The target was the UPF0102 protein E2O74_06780 from a Chloroflexota bacterium.

Target sequence: MTSHLTPRELGTHGERLAEEHLVGLGYRILDRNWRWQKGELDLVAEQGDEVVFVEVKTRRSQTYGPPEESITRAKRDKLIQTAYAYLGSANRQDVHWRIDVVAIDMERDGTVIRLEHIVSAVEGD

Starting minibinder sequence: QDAIEFIREVLSGDSKDEKYREFLNFETEDPELERLFGYLIEALFRIIRNKDDPEKYKKYKEKAIKVIKKILANPDLPPEYREVLEELLKALQ

Predicted complex (target, then binder):
């Protein structure tokens, strides 16, 4: 009778929740799961004239150990590289942009415990 | 302004000129070339973004020139990218 989401399903659910959060704040969603040969972007949004790349991190139910909240340097560099690839492909060389993190703690059934939106987790231009 | 228009074309993912599309999507297993191309792409974007700020424009232009020269000096650079790099260098100087 109990239903548990797989890690993949939790990730997909977390991305939907992050999108709903951004839309609720007035952001416009430009792309989802955008890919190129060297990387991917979870969400691409627009706030006013600024392009916002959003990395979605999901963490299921509390486990022993400290939470991992920051983006590693390697992931940061990859996100920046992929952001520039997106801006080039969209012919948007003049825009301001940033990278946000939306971190979501969920129970195994998908119940949201906490959603934290970290604006400019990585500064853009 | 002619330099800015050229840089926009080089950075355009939908350019009608295949050599520019290939340049933006440059792939290499050489870690130094990959790093240098990343620096160049960033510098070119910052030139466009700062076209109306003379101090920052000059800064990123000088950085792009230095990076292009380092890439051109790399013997492992595939020859098909050399033309675009030389055009960029000429446009920036």
């Amino acid at each position: 009778m109990t239903s548990h989401l797989t890690p993949r399903e939790l990730g997909t659910h977390g991305e939907r929740l992050a999108e709903e959060h951004l839309v609720g704040l007035g952001y416009r969603i430009l792309d989802r799961n955008w890919r190129w040969q060297k990387g991917e972007l979870d969400l691409v949004a627009e706030q006013g004239d600024e392009v916002v790349f959003v990395e979605v991190k999901t963490r299921r139910s509390q486990t022993y150990g400290p939470p991992e909240e920051s983006i590693t340097r390697a992931k940061r560099d990859k996100l920046i590289q992929t952001a520039y690839a997106y801006l080039g492909s969209a012919n948007r060389q003049d825009v301001h942009w940033r990278i946000d993190v939306v971190a979501i703690d969920m129970e195994r059934d998908g119940t949201v415990i906490r959603l934290e939106h970290i604006v400019s987790a990585v500064e853009g231009d | 302004q002619d330099a800015i228009e050229f840089i926009r074309e080089v950075l355009s993912g939908d350019s009608k000129d295949e050599k520019y599309r290939e340049f933006l999507n440059f792939e290499t297993e050489d870690p130094e070339l990959e790093r240098l191309f990343g620096y160049l792409i960033e510098a070119l974007f910052r030139i466009i973004r700062n076209k109306d700020d003379p101090e920052k424009y000059k800064k990123y232009k000088e950085k792009a020139i230095k990076v292009i020269k380092k890439i051109l000096a790399n013997p492992d650079l595939p020859p098909e990218y050399r033309e675009v790099l030389e055009e960029l260098l000429k446009a920036l100087q």

All structures and binding outcomes described here were computed, and none was measured.

Phe45Trp + Arg46Tyr was predicted to bind far more weakly than the parent sequence, here the starting design. In the binder's third helix, Phe45 had packed against target Tyr84, Leu87 and Gln93, while Arg46 had formed a salt bridge with target Asp125. The variant could not be placed reliably. The larger indole may have crowded the site, and tyrosine could not supply the lost charge, but the two effects were not separable.

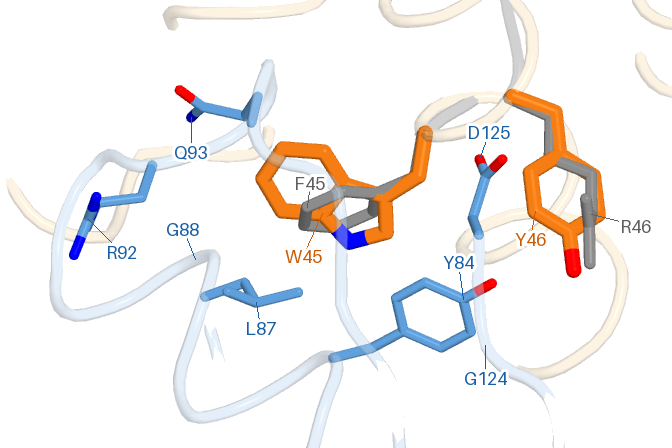
Phe45Trp + Arg46Tyr overlaid on the parent's pose near target Tyr84, Leu87, Gln93 and Asp125, with old side chains gray, new ones orange and target residues blue. Here and below, any dashes link polar atoms that lie close in one sampled model; only those that persist from model to model count as bonds in the text.

According to the prediction, the Glu27Gln + Arg46Tyr variant bound the target worse than the parent sequence. Glu27, in a binder loop, had hydrogen-bonded to and packed against target Gln37. Glutamine could in principle have done the same, yet no dependable pose emerged. The recurrence of Arg46Tyr cast suspicion on that edit without isolating it.

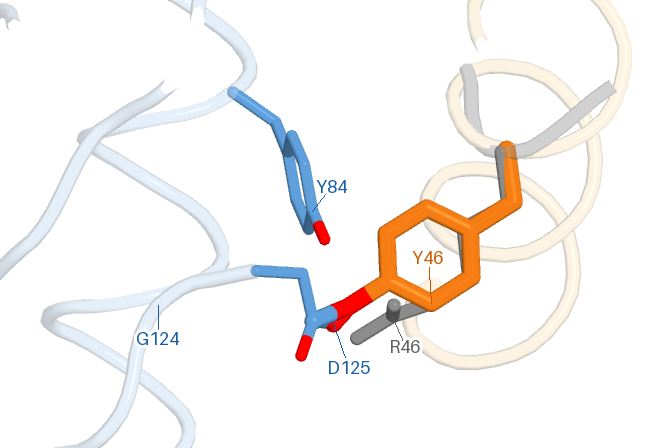
Arg46Tyr beside target Tyr84 and Asp125.

With Arg46Asn + Arg49Trp, the modelled complex seemed far more loosely bound. Binder Arg49, a helical turn beyond Arg46, had lain against target Asp94, His96 and Asp125 and hydrogen-bonded to His96. The variant's position was uncertain, plausibly because two long, positively charged side chains had been removed from an acidic patch.

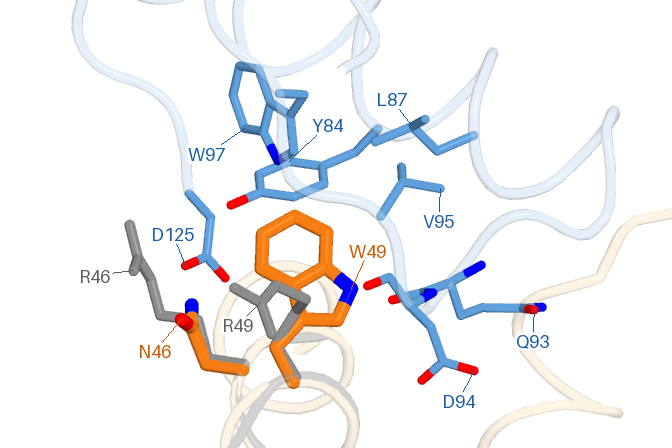
Arg46Asn + Arg49Trp superimposed on the parent's pose, near target Tyr84, Asp94 and Asp125.

Leu11Ser + Asn25Thr was roughly equivalent to the parent sequence in predicted binding and was not retained. In the first helix, binder Ser11 replaced leucine's packing on target Gln93 with a hydrogen bond. In the second, Thr25 gave up a backbone hydrogen bond to target Gln37 and packed against Trp36 and Gln37 instead. Binder Arg46 also traded its salt bridge for a hydrogen bond to the backbone of target Asp125, suggesting that this ion pair was replaceable.

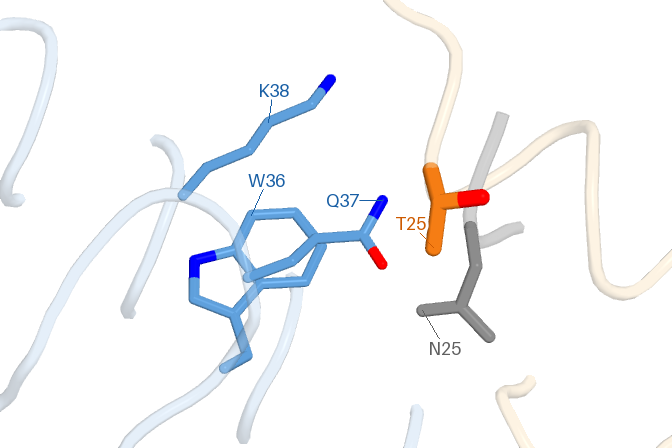
Asn25Thr with target Trp36, Gln37 and Lys38.

The Phe26Trp + Glu27Pro variant was predicted to bind about as well as the parent sequence, which was kept. Binder Trp26 preserved the loop's backbone hydrogen bond to target Lys38 and added packing on Gln81. Pro27 lost the glutamate's contacts with target Gln37, although binder Asn25 gained a hydrogen bond to that residue. Glu27 therefore appeared dispensable, at least in this combination.

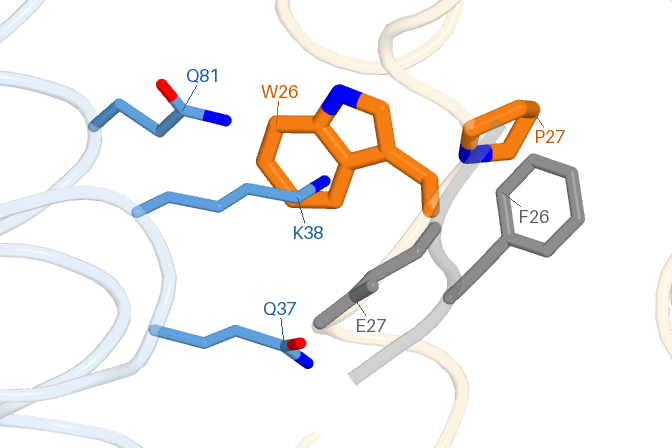
Phe26Trp + Glu27Pro near target Gln37, Lys38 and Gln81.

With Arg8Ser + Glu34Asp, the computed complex seemed much less tightly bound, and its geometry was unresolved. Arg8, in the binder's first helix, had made a backbone hydrogen bond to target Gln93 and a salt bridge with Asp94, whereas binder Glu34 had only grazed target Lys38 and Gln81. Serine lacks the reach and charge for that salt bridge, making it the likelier cause.

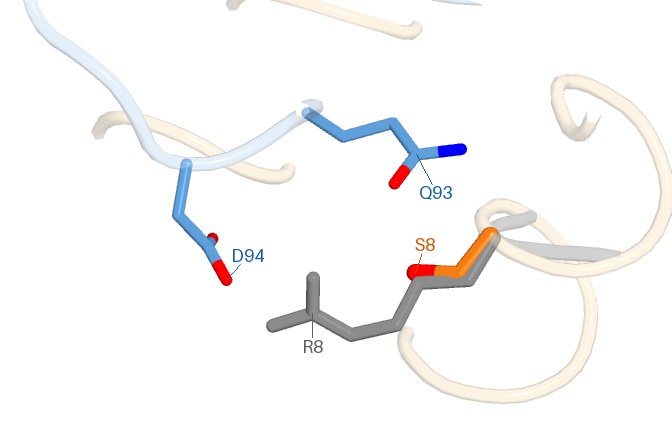
Arg8Ser laid onto the parent's pose beside target Gln93 and Asp94.

Arg8Ile + Glu42Asn was also far weaker than the parent sequence in the prediction and yielded no trustworthy pose. Isoleucine again removed the charge facing target Asp94, while asparagine shortened a third-helix side chain that had packed on target Tyr84. Two large losses involving binder Arg8 pointed to its importance, though it was never edited alone.

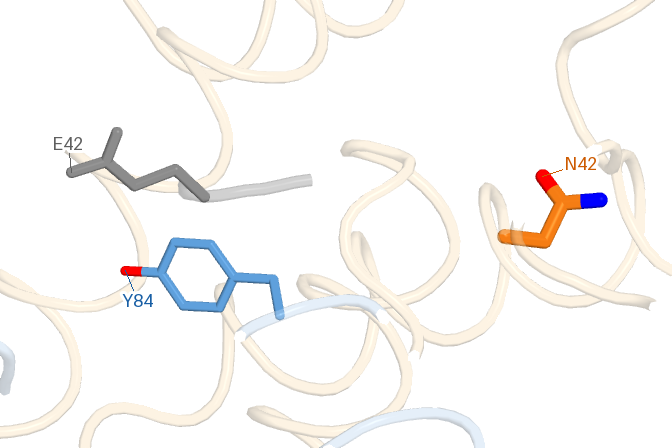
Glu42Asn set on the parent's pose next to target Tyr84.

According to the prediction, the Tyr39Glu + Ile41Val variant bound better, and it became the parent sequence. Both edits lay in the binder's third helix, where position 39 made no persistent target contact before or after. Ile41 had only brushed target Tyr84, but the smaller Val41 packed against it, and binder Asn25 gained packing on target Gln37. Valine may have let the helix settle closer, although an indirect contribution from Glu39 remained possible.

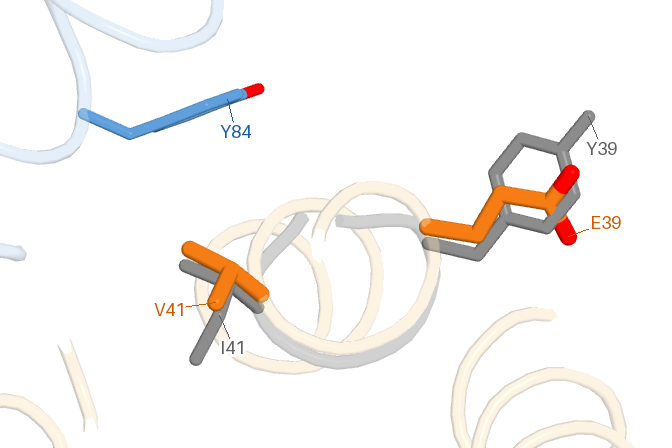
Tyr39Glu + Ile41Val with target Tyr84.

With Gly13Lys + Phe37Leu, the modelled complex seemed far more tightly bound, and both edits were carried forward. Binder loop residue Gly13 had shared a backbone hydrogen bond with target Gly88; Lys13 instead packed on Ser89. In the third helix, Leu37 lightly touched target Trp36 and Gln37, where phenylalanine had made no lasting contact. Binder Arg8 and Leu11 gained contacts with target Gln93, while binder Asn25, Phe26 and Glu34 lost some with target Gln37, Lys38 and Gln81. The binder apparently shifted toward a firmer hold on the Gln93 loop.

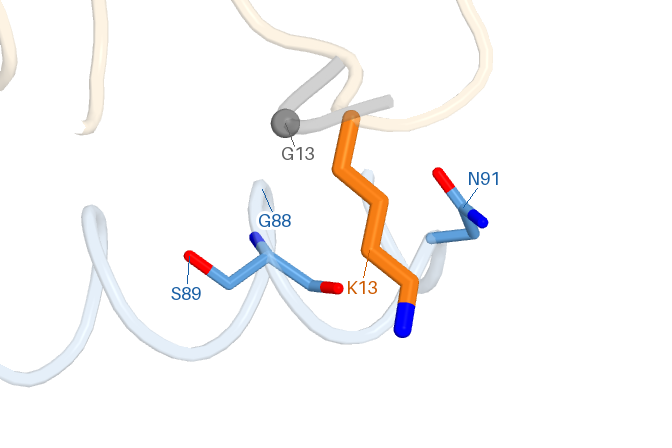
Gly13Lys near target Gly88, Ser89 and Asn91.

Glu42Lys + Phe45Arg gave far weaker predicted binding than the new parent sequence. Binder Glu42 had by then been packing on Ile80, Gln81 and Tyr84 of the target's helix, and Phe45 on Tyr84, Leu87, Gly88 and Gln93. No credible pose remained. Placing a charge against the largely nonpolar surface covered by Phe45 was probably costly, and the charge reversal at position 42 may have compounded it.

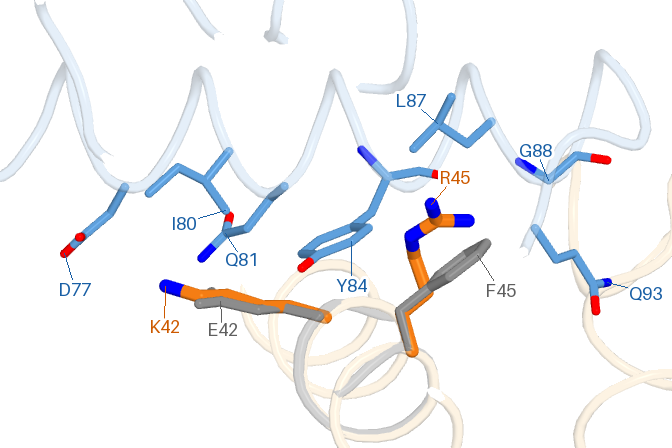
Glu42Lys + Phe45Arg overlaid on the parent's pose, facing target Ile80, Gln81, Tyr84 and Leu87.

The Lys13Gly + Leu37Val variant was predicted to bind worse than the parent sequence. Neither of the smaller binder residues kept a stable target contact, so the packing on target Ser89 disappeared. The contacts that binder Arg8 and Leu11 had recently gained with target Gln93 were also lost, while those of binder Asn25 and Phe26 with target Gln37 and Lys38 returned. This resembled a reversal of the earlier shift.

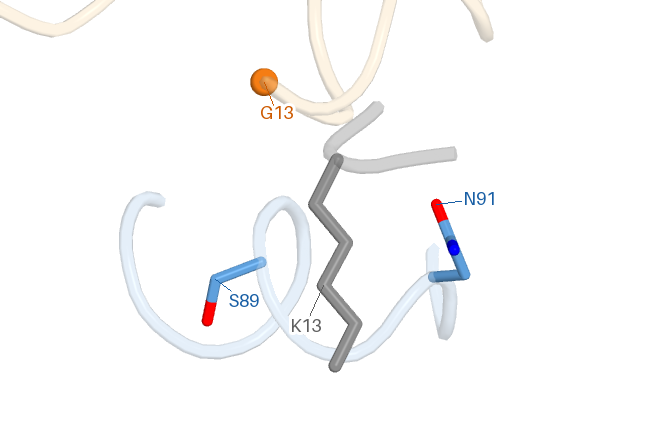
Lys13Gly beside target Ser89 and Asn91.

With Ser12Lys + Gly38Thr, the predicted complex seemed much more loosely bound and had no well-defined arrangement. Binder loop residue Ser12 had hydrogen-bonded to target Asn91, and binder Gly38, in the third helix, had made glancing contact with target Trp36 and Gln81. Both edits added bulk where small residues approached the target, so either could have pushed the chains apart.

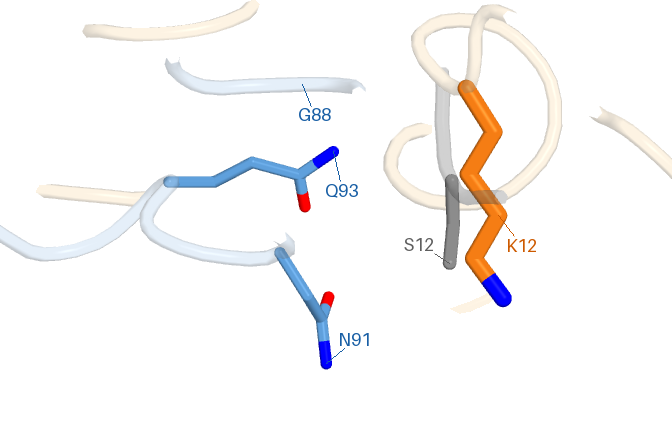
Ser12Lys near target Gly88, Asn91 and Gln93.

Glu29Ile + Leu37Phe was computed to be far weaker than the parent sequence. Binder loop residue 29 lost its slight contact with target Lys38, and Phe37 lost leucine's light contacts with target Trp36 and Gln37. Despite some gains elsewhere, binder Arg8 gave up packing and a hydrogen bond with target Gln93, and binder Leu24 its backbone bond to target Trp36. Because Lys13 was still present, the result hinted that Leu37 helped to position the binder, though Glu29Ile could also have been responsible.

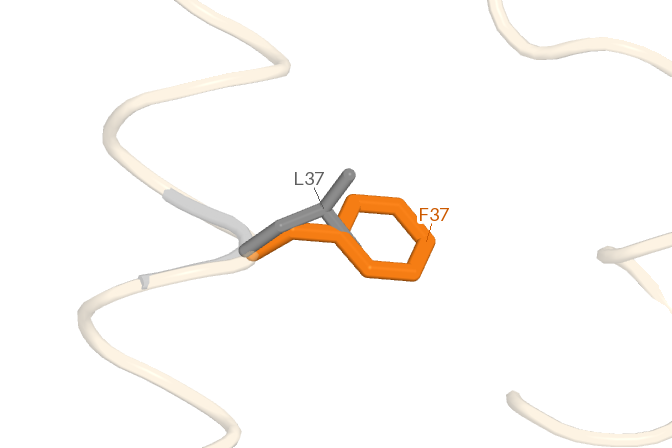
Leu37Phe, with the parent laid onto the variant's pose and no target residue close enough to be drawn.

According to the prediction, the Asp14Asn + Phe45Leu variant bound far worse than the parent sequence, with no reliable placement on the target. Binder loop residue Asp14 had packed against and hydrogen-bonded to target Asn91, roles that asparagine might have kept. Leucine remained hydrophobic but offered less surface to target Tyr84 and Leu87. Larger, charged and smaller replacements of binder Phe45 had now all accompanied large losses, suggesting a close fit for the phenyl ring.

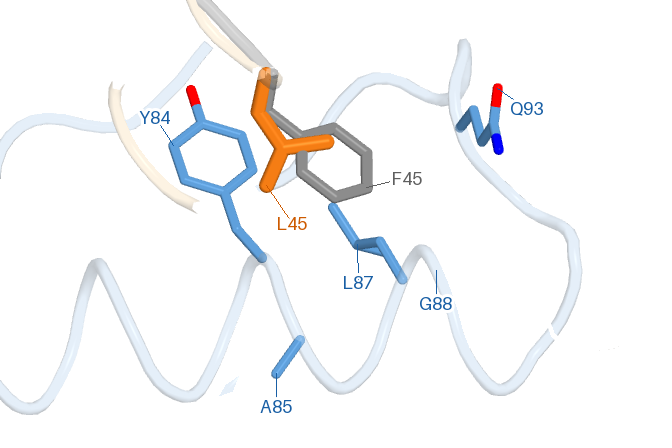
Phe45Leu superimposed on the parent's pose among target Tyr84, Leu87, Gly88 and Gln93.

With Glu34Ala + Arg35Glu, the modelled complex seemed more tightly bound, and this variant became the parent sequence. In the binder's third helix, Glu34 had packed on target Gln37 and Lys38, hydrogen-bonded to the Lys38 backbone and formed a salt bridge with Lys78. Ala34 merely skimmed Gln37 and Lys38, and binder position 35 had no consistent target contact in either form. The contacts did not explain the gain; alanine's preference for helices was one possible factor.

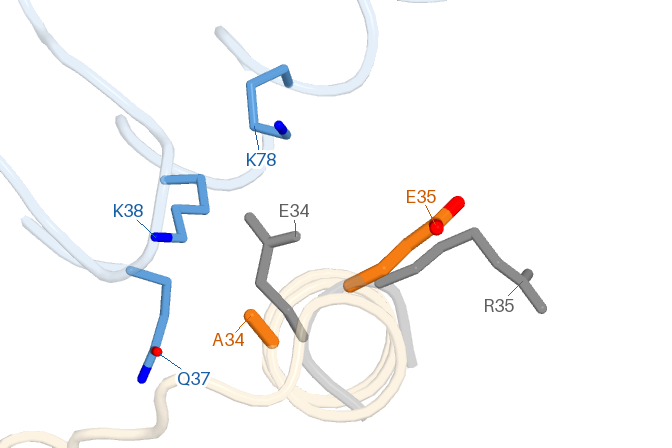
Glu34Ala + Arg35Glu near target Gln37, Lys38 and Lys78.

Glu39Met + Val41Lys was far weaker than the parent sequence in predicted binding, and its pose could not be established. Binder Glu39 had been in marginal contact with target Gln81, whereas Val41 had packed against the rings of target Trp36 and Tyr84. A long, charged lysine in place of this compact nonpolar residue was the more plausible source of the loss.

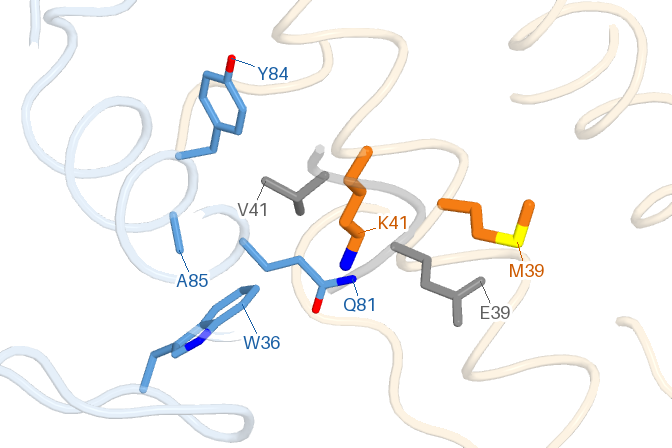
Glu39Met + Val41Lys with target Trp36, Gln81 and Tyr84.

The Ser12Tyr + Val41Leu variant was predicted to bind worse than the parent sequence. Binder Tyr12 exchanged the hydrogen bond to target Asn91 for packing on Leu87, Gly88, Asn91 and Gln93, and Leu41 reached target Ala85 as well as Trp36 and Tyr84. Binder Asp14 also gained contacts, but Arg8 and Leu11 lost their backbone hydrogen bonds to target Gln93. The added bulk apparently displaced the first helix, at a cost that broader packing did not repay.

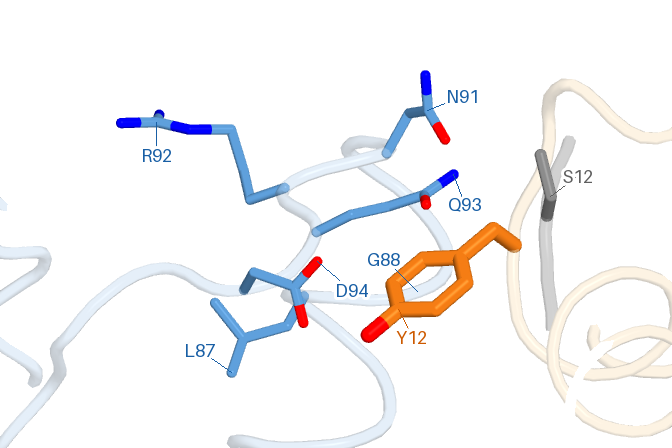
Ser12Tyr among target Leu87, Gly88, Asn91 and Gln93.

The best design overall carried Gly13Lys + Glu34Ala + Arg35Glu + Phe37Leu + Tyr39Glu + Ile41Val. It was predicted to bind far better than the starting design, with a confidently modelled interface.

Final sequence: QDAIEFIREVLSKDSKDEKYREFLNFETEDPELAELLGELVEALFRIIRNKDDPEKYKKYKEKAIKVIKKILANPDLPPEYREVLEELLKALQ

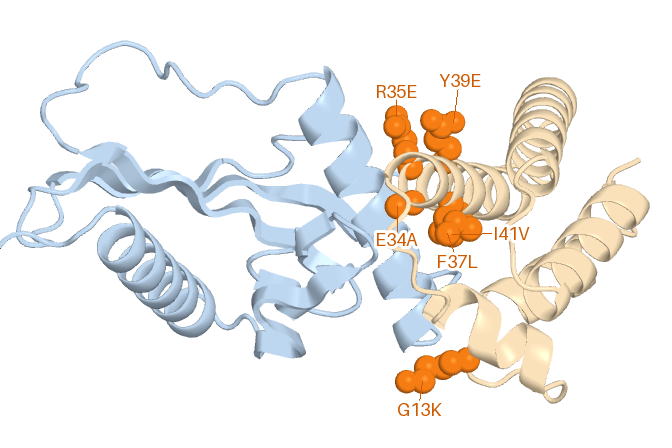
The final complex, with the target pale blue, the binder pale orange and side chains that differ from the start as orange spheres.

The predictions favored a binder whose third helix covered the target surface around Tyr84. This called for phenylalanine at binder position 45, a compact valine at 41 against target Trp36 and Tyr84, and glutamate at 42 along target Ile80, Gln81 and Tyr84. Binder Arg46 and Arg49 finally packed on Tyr84 too, with Arg49 hydrogen-bonding to the backbone of target Gln93 and Val95. The second anchor was the target loop from Asn91 to Asp94, held by the salt bridge and hydrogen bonds of binder Arg8, the backbone of Leu11, and the small polar Ser12 and Asp14. Lysine at binder position 13 and leucine at 37 were favored as a pair, while positions 25 to 27 tolerated some change.

Since every variant carried two edits, these preferences remained inferences. The predictions argued against replacing binder Phe45 or the arginines at 8, 46 and 49, introducing positive charge at 41 or 42, and enlarging the residues at 12 or 38. They also disfavored extra packing gained at the expense of the hydrogen bonds to target Gln93.